The starting design is a 69-residue minibinder that rests two helices against its target, a DsrE family protein from Bacillales.

Target: MVADKFLIVIQANQQDVGKAVHGLLYGQELYEAGCEVEIVFDGLGTQWPDEFGKPEHPFHALFKQVMKSGIIKGGCQACSGFFEVAEQIENAGIPLIGNEGSGGHIPFGQYVKDGFLPIVL

Starting design: DNYYDRFAVRMFRLNMDDLRYDADLDADLKEDARRYAEKPYDYFVKNFPGPRAVAKLRALYDDVRDYLQ

The two are predicted to dock like this:
Amino acid sequence: MVADKFLIVIQANQQDVGKAVHGLLYGQELYEAGCEVEIVFDGLGTQWPDEFGKPEHPFHALFKQVMKSGIIKGGCQACSGFFEVAEQIENAGIPLIGNEGSGGHIPFGQYVKDGFLPIVL
Amino acid sequence: DNYYDRFAVRMFRLNMDDLRYDADLDADLKEDARRYAEKPYDYFVKNFPGPRAVAKLRALYDDVRDYLQ
């Protein structure tokens, strides 16, 4: 079986900008290769939309480029509430995702059942 | 140039192109854009201090500053 659907979960904290940036780079590369890609920010990674949204951030333009592809699909609703970044995520143009069936978290199991290969950074 | 030096230059070029584009659309951005260029520049020079990479980063930085006046 050859994977062609990818869920990229960015959990890297602020001390590991390299992992967060590579989540964006891998997602964009897979998308340009014709794969179905969804990038989500989860856990401590819910802080990245606010950081990348700052015009002076070194990876701001990369973030905008990946946003234009439409593959950044959400931030975890429960986690963004916990870290108090929900408004910042929505201000970056990213919806909050989570529902009762997932406890307000990313519906990870459903992604896997839908054929997505998860990559967690 | 190694992979990380080329990556740093590529990312900074993307930032500077974005600032030129945004400044063309919003003349009020020009003063802020000088600040928005400086922080990425300092970041990439600090973390990728190879002389050839620094020279390329500086050239990109100087070009955008001239464009923004």

On the binder's first helix, F7, M11 and L14 cover a nonpolar patch formed by the target's L25, F59, A61 and L62. Further along, N15 hydrogen bonds to the target's backbone, and D18 and D22 form salt bridges with its K64. The binder's second helix lays Y36, K39, P40, Y43 and F44 along the target loop from P55 to F59.

Every structure and every effect on binding described here is a computed prediction, not a measurement. Each mutant is compared with the parent, meaning the best design so far. Substitutions are always in the binder.

## Y4A

Y4, early in the first helix, makes no lasting contact with the target. What happens when it shrinks to alanine?

The predicted effect is neutral, and the starting design remains the parent. A4 makes no lasting contact either, so the ring seems to add little to the interface.

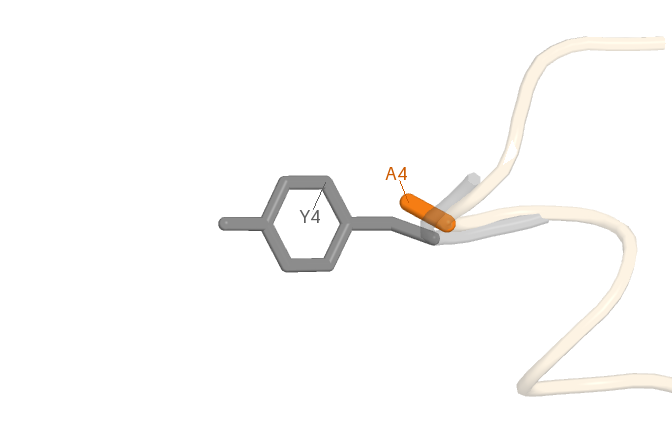
Y4A, with the old side chain in gray and the new one in orange; target residues, blue in these close-ups, are too distant to appear here. Here and below, any dashes link polar atoms that lie close in one sampled model; the description keeps to bonds found in a majority of the models.

## F44Q

F44, on the second helix, lies against the target's P58 and F59. How does glutamine fare there?

The predicted loss is large. The mutant has no reliable placement on the target, so its contacts cannot be read. A flexible, polar amide is probably a poor substitute for a phenyl ring against proline and phenylalanine.

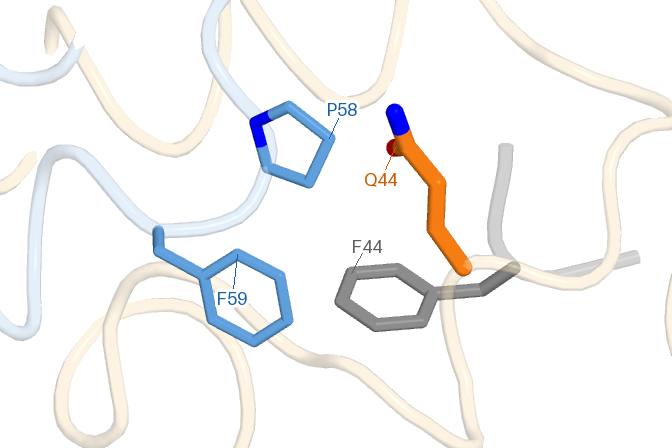
F44Q laid onto the parent's pose, beside target P58 and F59.

## F7L

F7, on the first helix, touches the target's L25 and F59. What does the smaller leucine do?

F7L comes out ahead in the prediction and becomes the parent. L7 keeps the contact with L25 and gives up F59, while the binder's Y3 gains a hydrogen bond to target H22. Leucine may fit the space better, letting this end of the helix settle where Y3 can reach its partner.

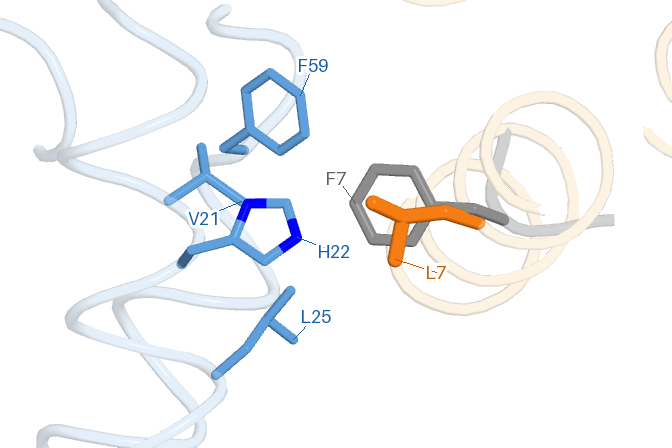
F7L among target V21, H22, L25 and F59.

## Y43I/F44V

The neighboring rings of Y43 and F44 both contact the target's P58 and F59. What if they become isoleucine and valine?

The predicted effect is strongly negative, and no convincing complex emerges. Both replacements are nonpolar, but these shorter, β-branched side chains probably cannot cover the loop as the rings do. Their separate contributions cannot be told apart here.

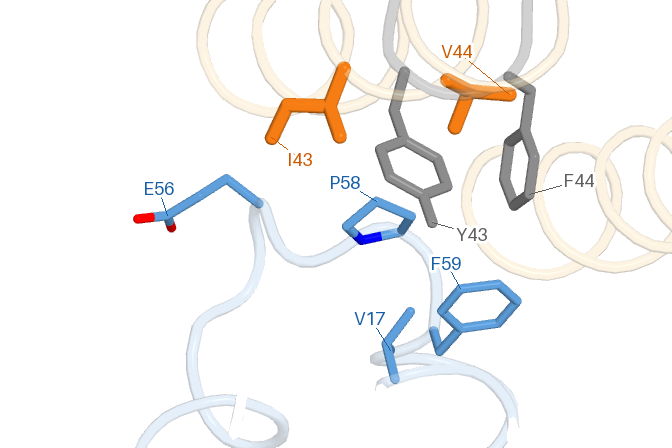
Y43I/F44V with target V17, E56, P58 and F59.

## Y43L

Suppose F44 stays and only Y43 changes. How does leucine serve against the target's P58 and F59?

This mutant falls far behind in the prediction, again without a dependable binding position. Changing Y43 is thus enough by itself. Neither aliphatic replacement has worked out, which suggests that the loop needs tyrosine's reach or flat face as well as nonpolar surface.

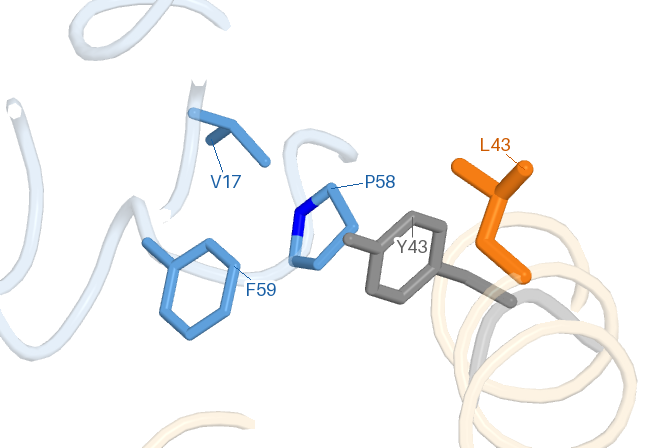
Y43L near target V17, P58 and F59.

## L7A/M11E

In the parent, L7 meets the target's L25, and M11, one turn along, meets L25, F59 and L62. What follows from putting alanine at 7 and glutamate at 11?

Affinity is expected to drop sharply, and the binder's placement becomes uncertain. Alanine removes packing surface, while glutamate brings a charge to a patch with little to compensate it. Either or both could be responsible.

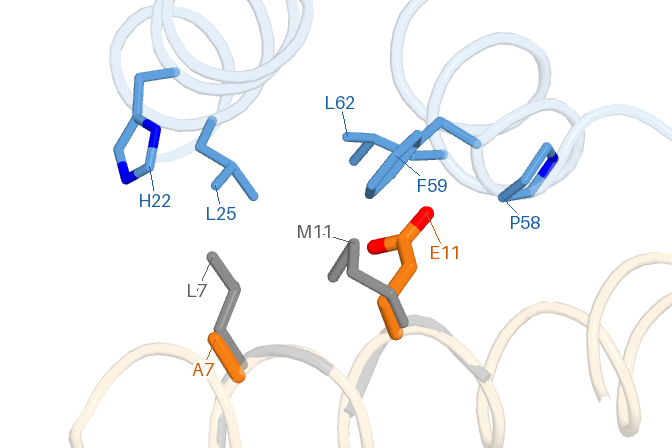
L7A/M11E superimposed on the parent's pose, with target H22, L25, P58, F59 and L62.

## Y3F

Y3, near the start of the first helix, hydrogen bonds to the target's H22. What is the effect of phenylalanine, the same ring without the hydroxyl?

The result is a large predicted loss. F3 has no persistent contact with the target. Since only the hydroxyl differs, its bond to H22 is probably what secures this end of the helix.

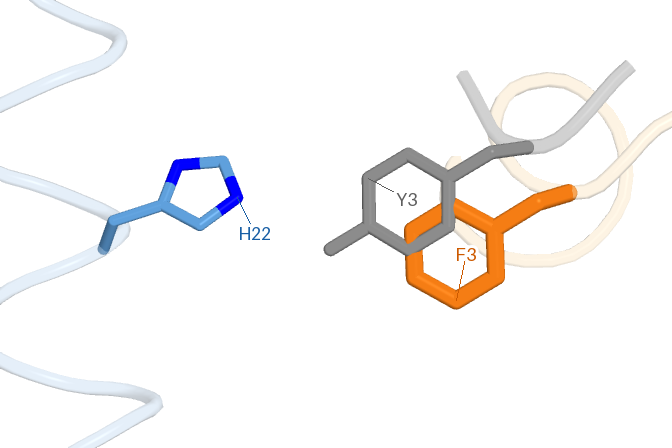
Y3F beside target H22.

## R10L/D18Q

On the first helix, R10 only grazes the target's L25, while D18 lies against A61 and K64 and forms a salt bridge with the latter. How does the design respond to leucine at 10 and glutamine at 18?

The predicted effect is heavily negative, with no trustworthy arrangement of the two proteins. Neutral glutamine cannot form the salt bridge, which is a plausible cause, but R10L may contribute too.

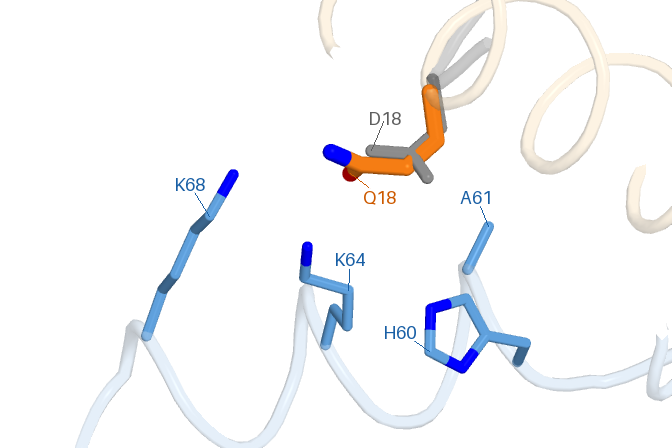
The D18Q substitution with target H60, A61, K64 and K68.

## L14K/D22E

L14 sits against the target's A61 and L62, and D22, two turns along the first helix, pairs with K64. What do lysine at 14 and glutamate at 22 do together?

They come out far behind in the prediction, and the binder finds no well-defined position. D22E preserves a charge, whereas L14K introduces one against nonpolar side chains. Chemistry makes L14K the likelier cause, though this mutant cannot separate them.

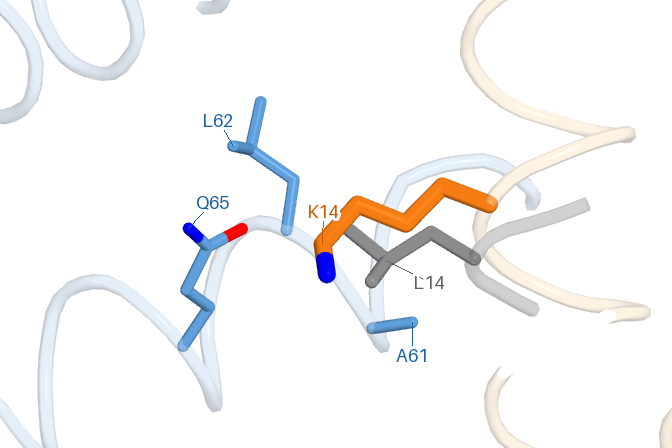
The L14K substitution facing target A61, L62 and Q65.

## Y3H

Histidine, like tyrosine, is aromatic and can form hydrogen bonds. How does it do in place of Y3, the partner of the target's H22?

Y3H is expected to reduce affinity, though less severely than Y3F. H3 makes no consistent target contact, perhaps because its nitrogens do not extend as far as tyrosine's hydroxyl. The contacts do not explain why it costs less than phenylalanine.

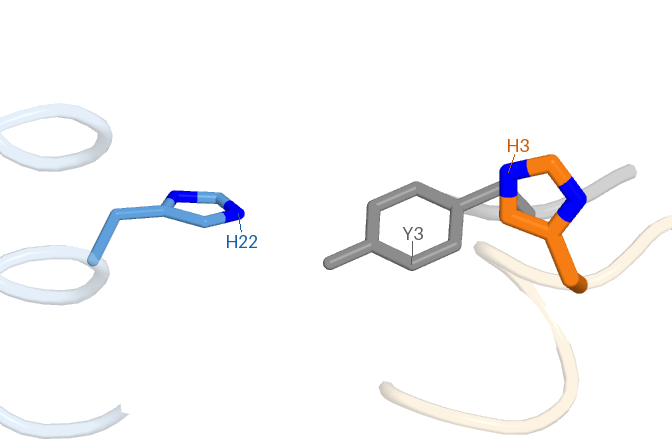
Y3H next to target H22.

## M11Y

M11 nestles among the target's L25, F59 and L62. What changes with tyrosine there?

The predicted loss is large. Y11 touches the same target residues, but other contacts disappear: the binder's Y3 loses H22, L7 loses L25 and L14 loses A61. The bulky, rigid ring probably props the helix away from the surface, where flexible methionine lets it lie close.

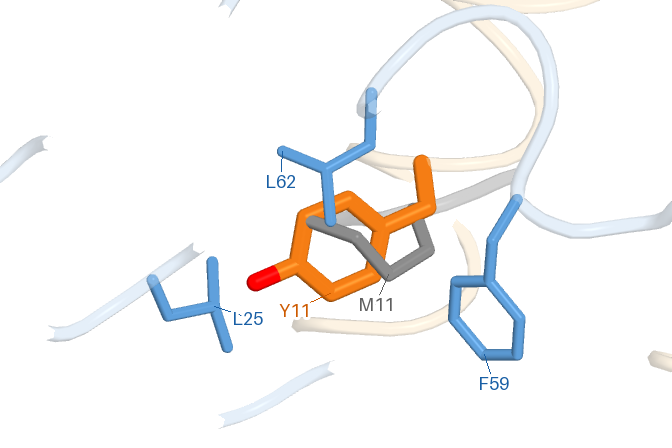
M11Y among target L25, F59 and L62.

## D22E/K39I

D22 forms a salt bridge with the target's K64, and K39, on the second helix, rests against E56. What comes of glutamate at 22 with isoleucine at 39?

The pair gives a predicted gain and is carried into the new parent. E22 keeps the salt bridge and I39 still contacts E56, although the binder's P40 no longer does. Glutamate may reach K64 more comfortably, or isoleucine may suit the nonpolar stem of E56, but the contacts do not settle which matters. The result also points further toward L14K as the cause of the earlier L14K/D22E loss.

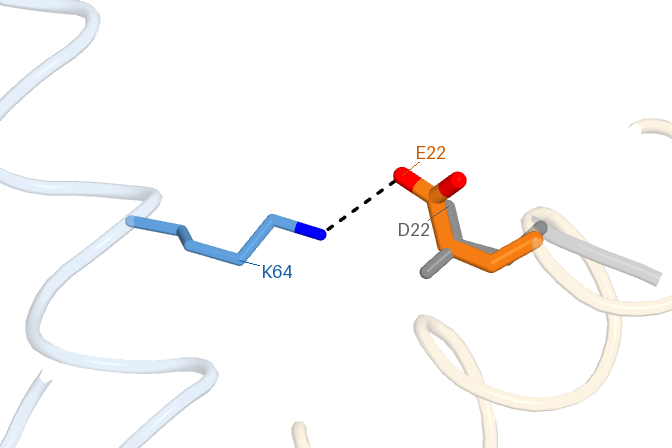
The D22E substitution with target K64.

## P40I

P40, in the second helix, now touches only the target's P58. What does isoleucine do in its place?

The predicted effect is positive, and P40I joins the parent. I40 contacts both E56 and P58, so the extra nonpolar surface probably fills space along the loop. Replacing proline also restores a backbone NH, which may steady the helix.

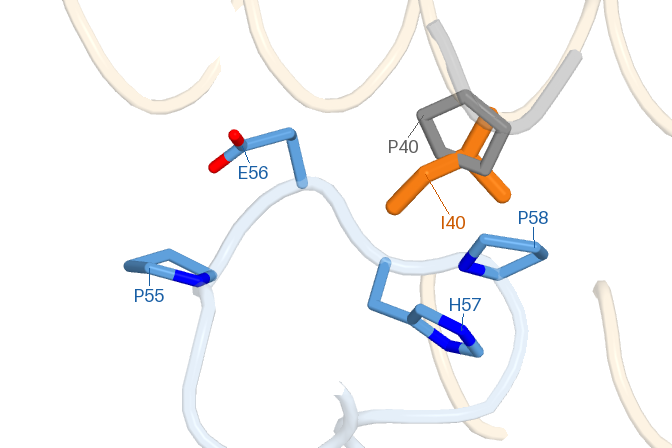
P40I alongside target P55, E56, H57 and P58.

## N15S

N15, on the first helix, hydrogen bonds to the backbone of the target's P58 and leans on A61. How does serine compare?

The two come out about level in the prediction, so the parent keeps N15. S15 makes the backbone bond but lets go of A61, and the binder's M11 picks up a contact with L25. The hydrogen bond may be the main job here, and either small polar side chain can do it.

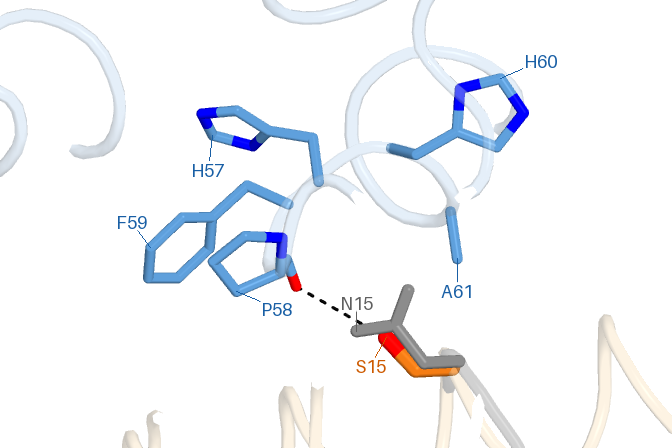
N15S beside the target stretch from H57 to A61.

## L14F

L14 covers the target's A61 and L62. What happens with the larger phenylalanine?

The mutant comes out behind in the prediction. F14 retains L62 but trades A61 for Q65. The ring seems too large for leucine's place and shifts toward a more polar neighbor.

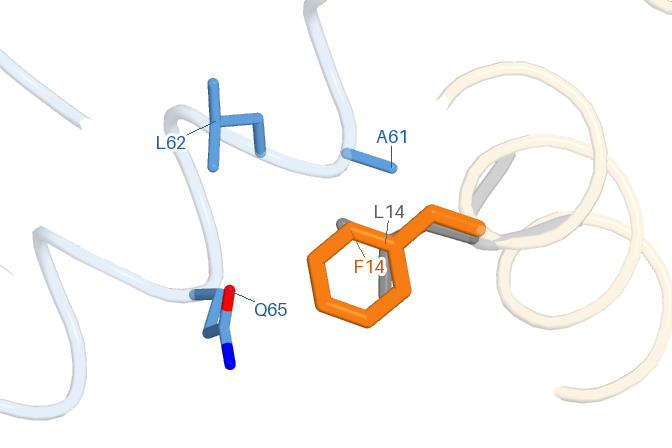
L14F with target A61, L62 and Q65.

## L7I

L7 lies against the target's L25. What is the effect of its isomer, isoleucine?

There is a predicted loss. I7 still touches L25, and the binder's M11 now does too, so missing contacts are not the explanation. Branching next to the backbone may pack less well here, and it is generally less favorable in a helix.

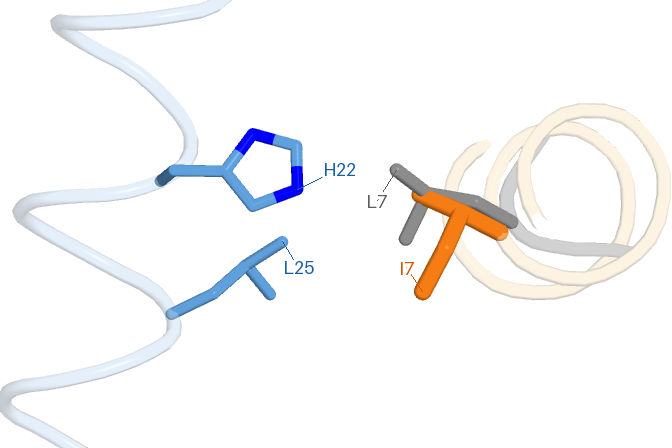
L7I near target H22 and L25.

## L7K

What if L7, still against the target's L25, becomes lysine?

L7K is expected to reduce affinity greatly. K7 holds no stable contact with the target, even with E29 nearby. The binder's Y3 also loses H22, N15 loses A61 and F44 loses F59. A charge on this nonpolar patch probably unsettles the seating of both helices.

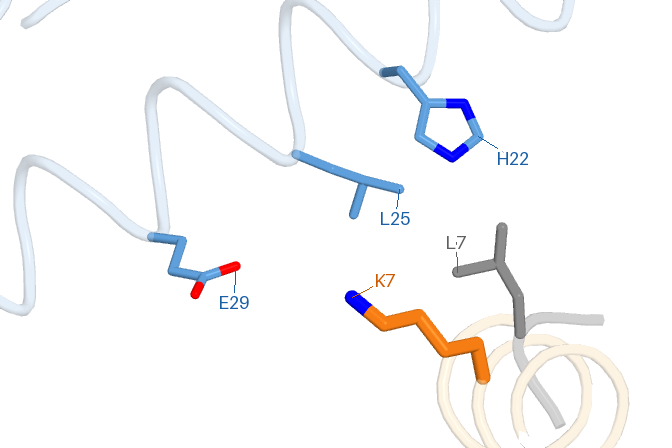
L7K with target H22, L25 and E29.

## Y36M

Y36, on the second helix, covers the target's P55 and E56. How does methionine perform there?

The predicted effect is strongly negative. M36 touches the same residues, so the contacts alone do not account for it. One possibility is that a broad, rigid ring stacks on proline much better than a thin, flexible chain does.

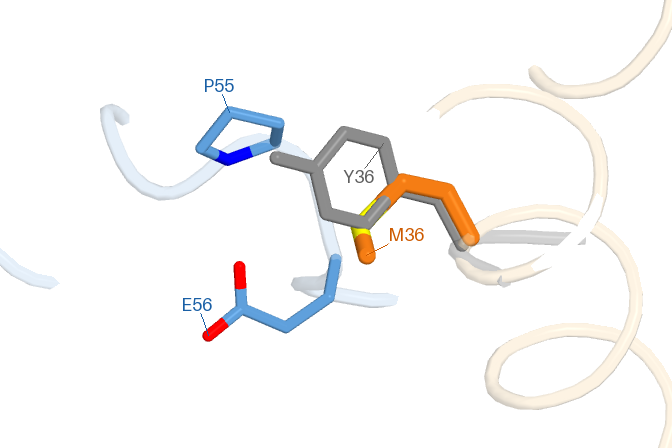
Y36M against target P55 and E56.

## Y4S

In the current parent, Y4 just brushes the target's H22. What does serine do at this position?

The prediction shows essentially no change, and Y4 stays. S4 makes no lasting target contact. As with alanine, removing the ring has little effect, which suggests that this position lies outside the working interface.

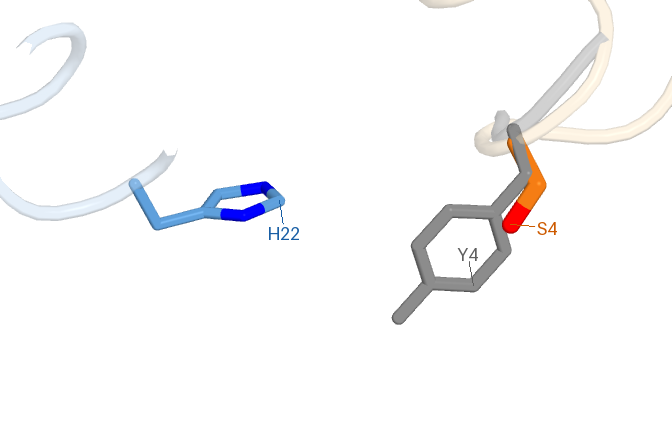
Y4S near target H22.

## What the target wants

The best design carries F7L/D22E/K39I/P40I. It comes out far ahead of the starting design in the prediction, and its interface is modelled with confidence.

Final design: DNYYDRLAVRMFRLNMDDLRYEADLDADLKEDARRYAEIIYDYFVKNFPGPRAVAKLRALYDDVRDYLQ

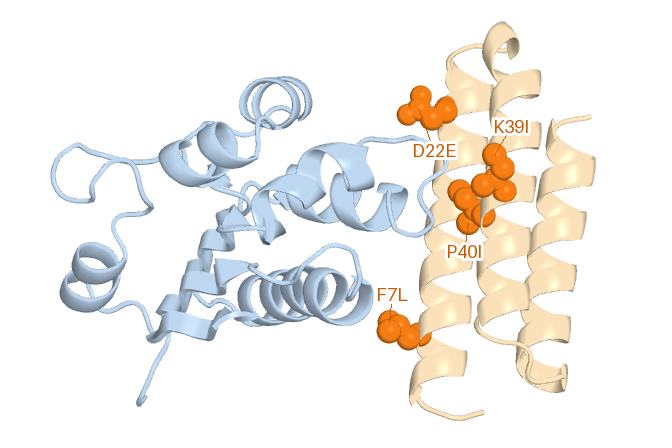
The whole final complex, with the target in pale blue, the binder in pale orange and the side chains that differ from the start as orange spheres.

On the first helix, the predictions favor moderately sized nonpolar side chains over the target's L25, F59, A61 and L62: leucine at 7, methionine at 11 and leucine at 14. They disfavor aromatic rings at these positions, isoleucine at 7, and every mutant that put a charge in this row.

Around that patch, they favor specific polar partners: tyrosine at 3 for the target's H22, and asparagine or serine at 15 for the backbone of P58. The acids at 18 and 22 pair with the target's K64 and look worth keeping, though neither was changed alone. Position 4 appears tolerant.

On the second helix, the predictions favor keeping the rings of Y36, Y43 and F44 against the target's P55 to F59 loop, since every nonaromatic replacement tried brought a large predicted loss. Between those rings, they favor isoleucine over proline at 40, while isoleucine at 39 is supported only in combination with D22E.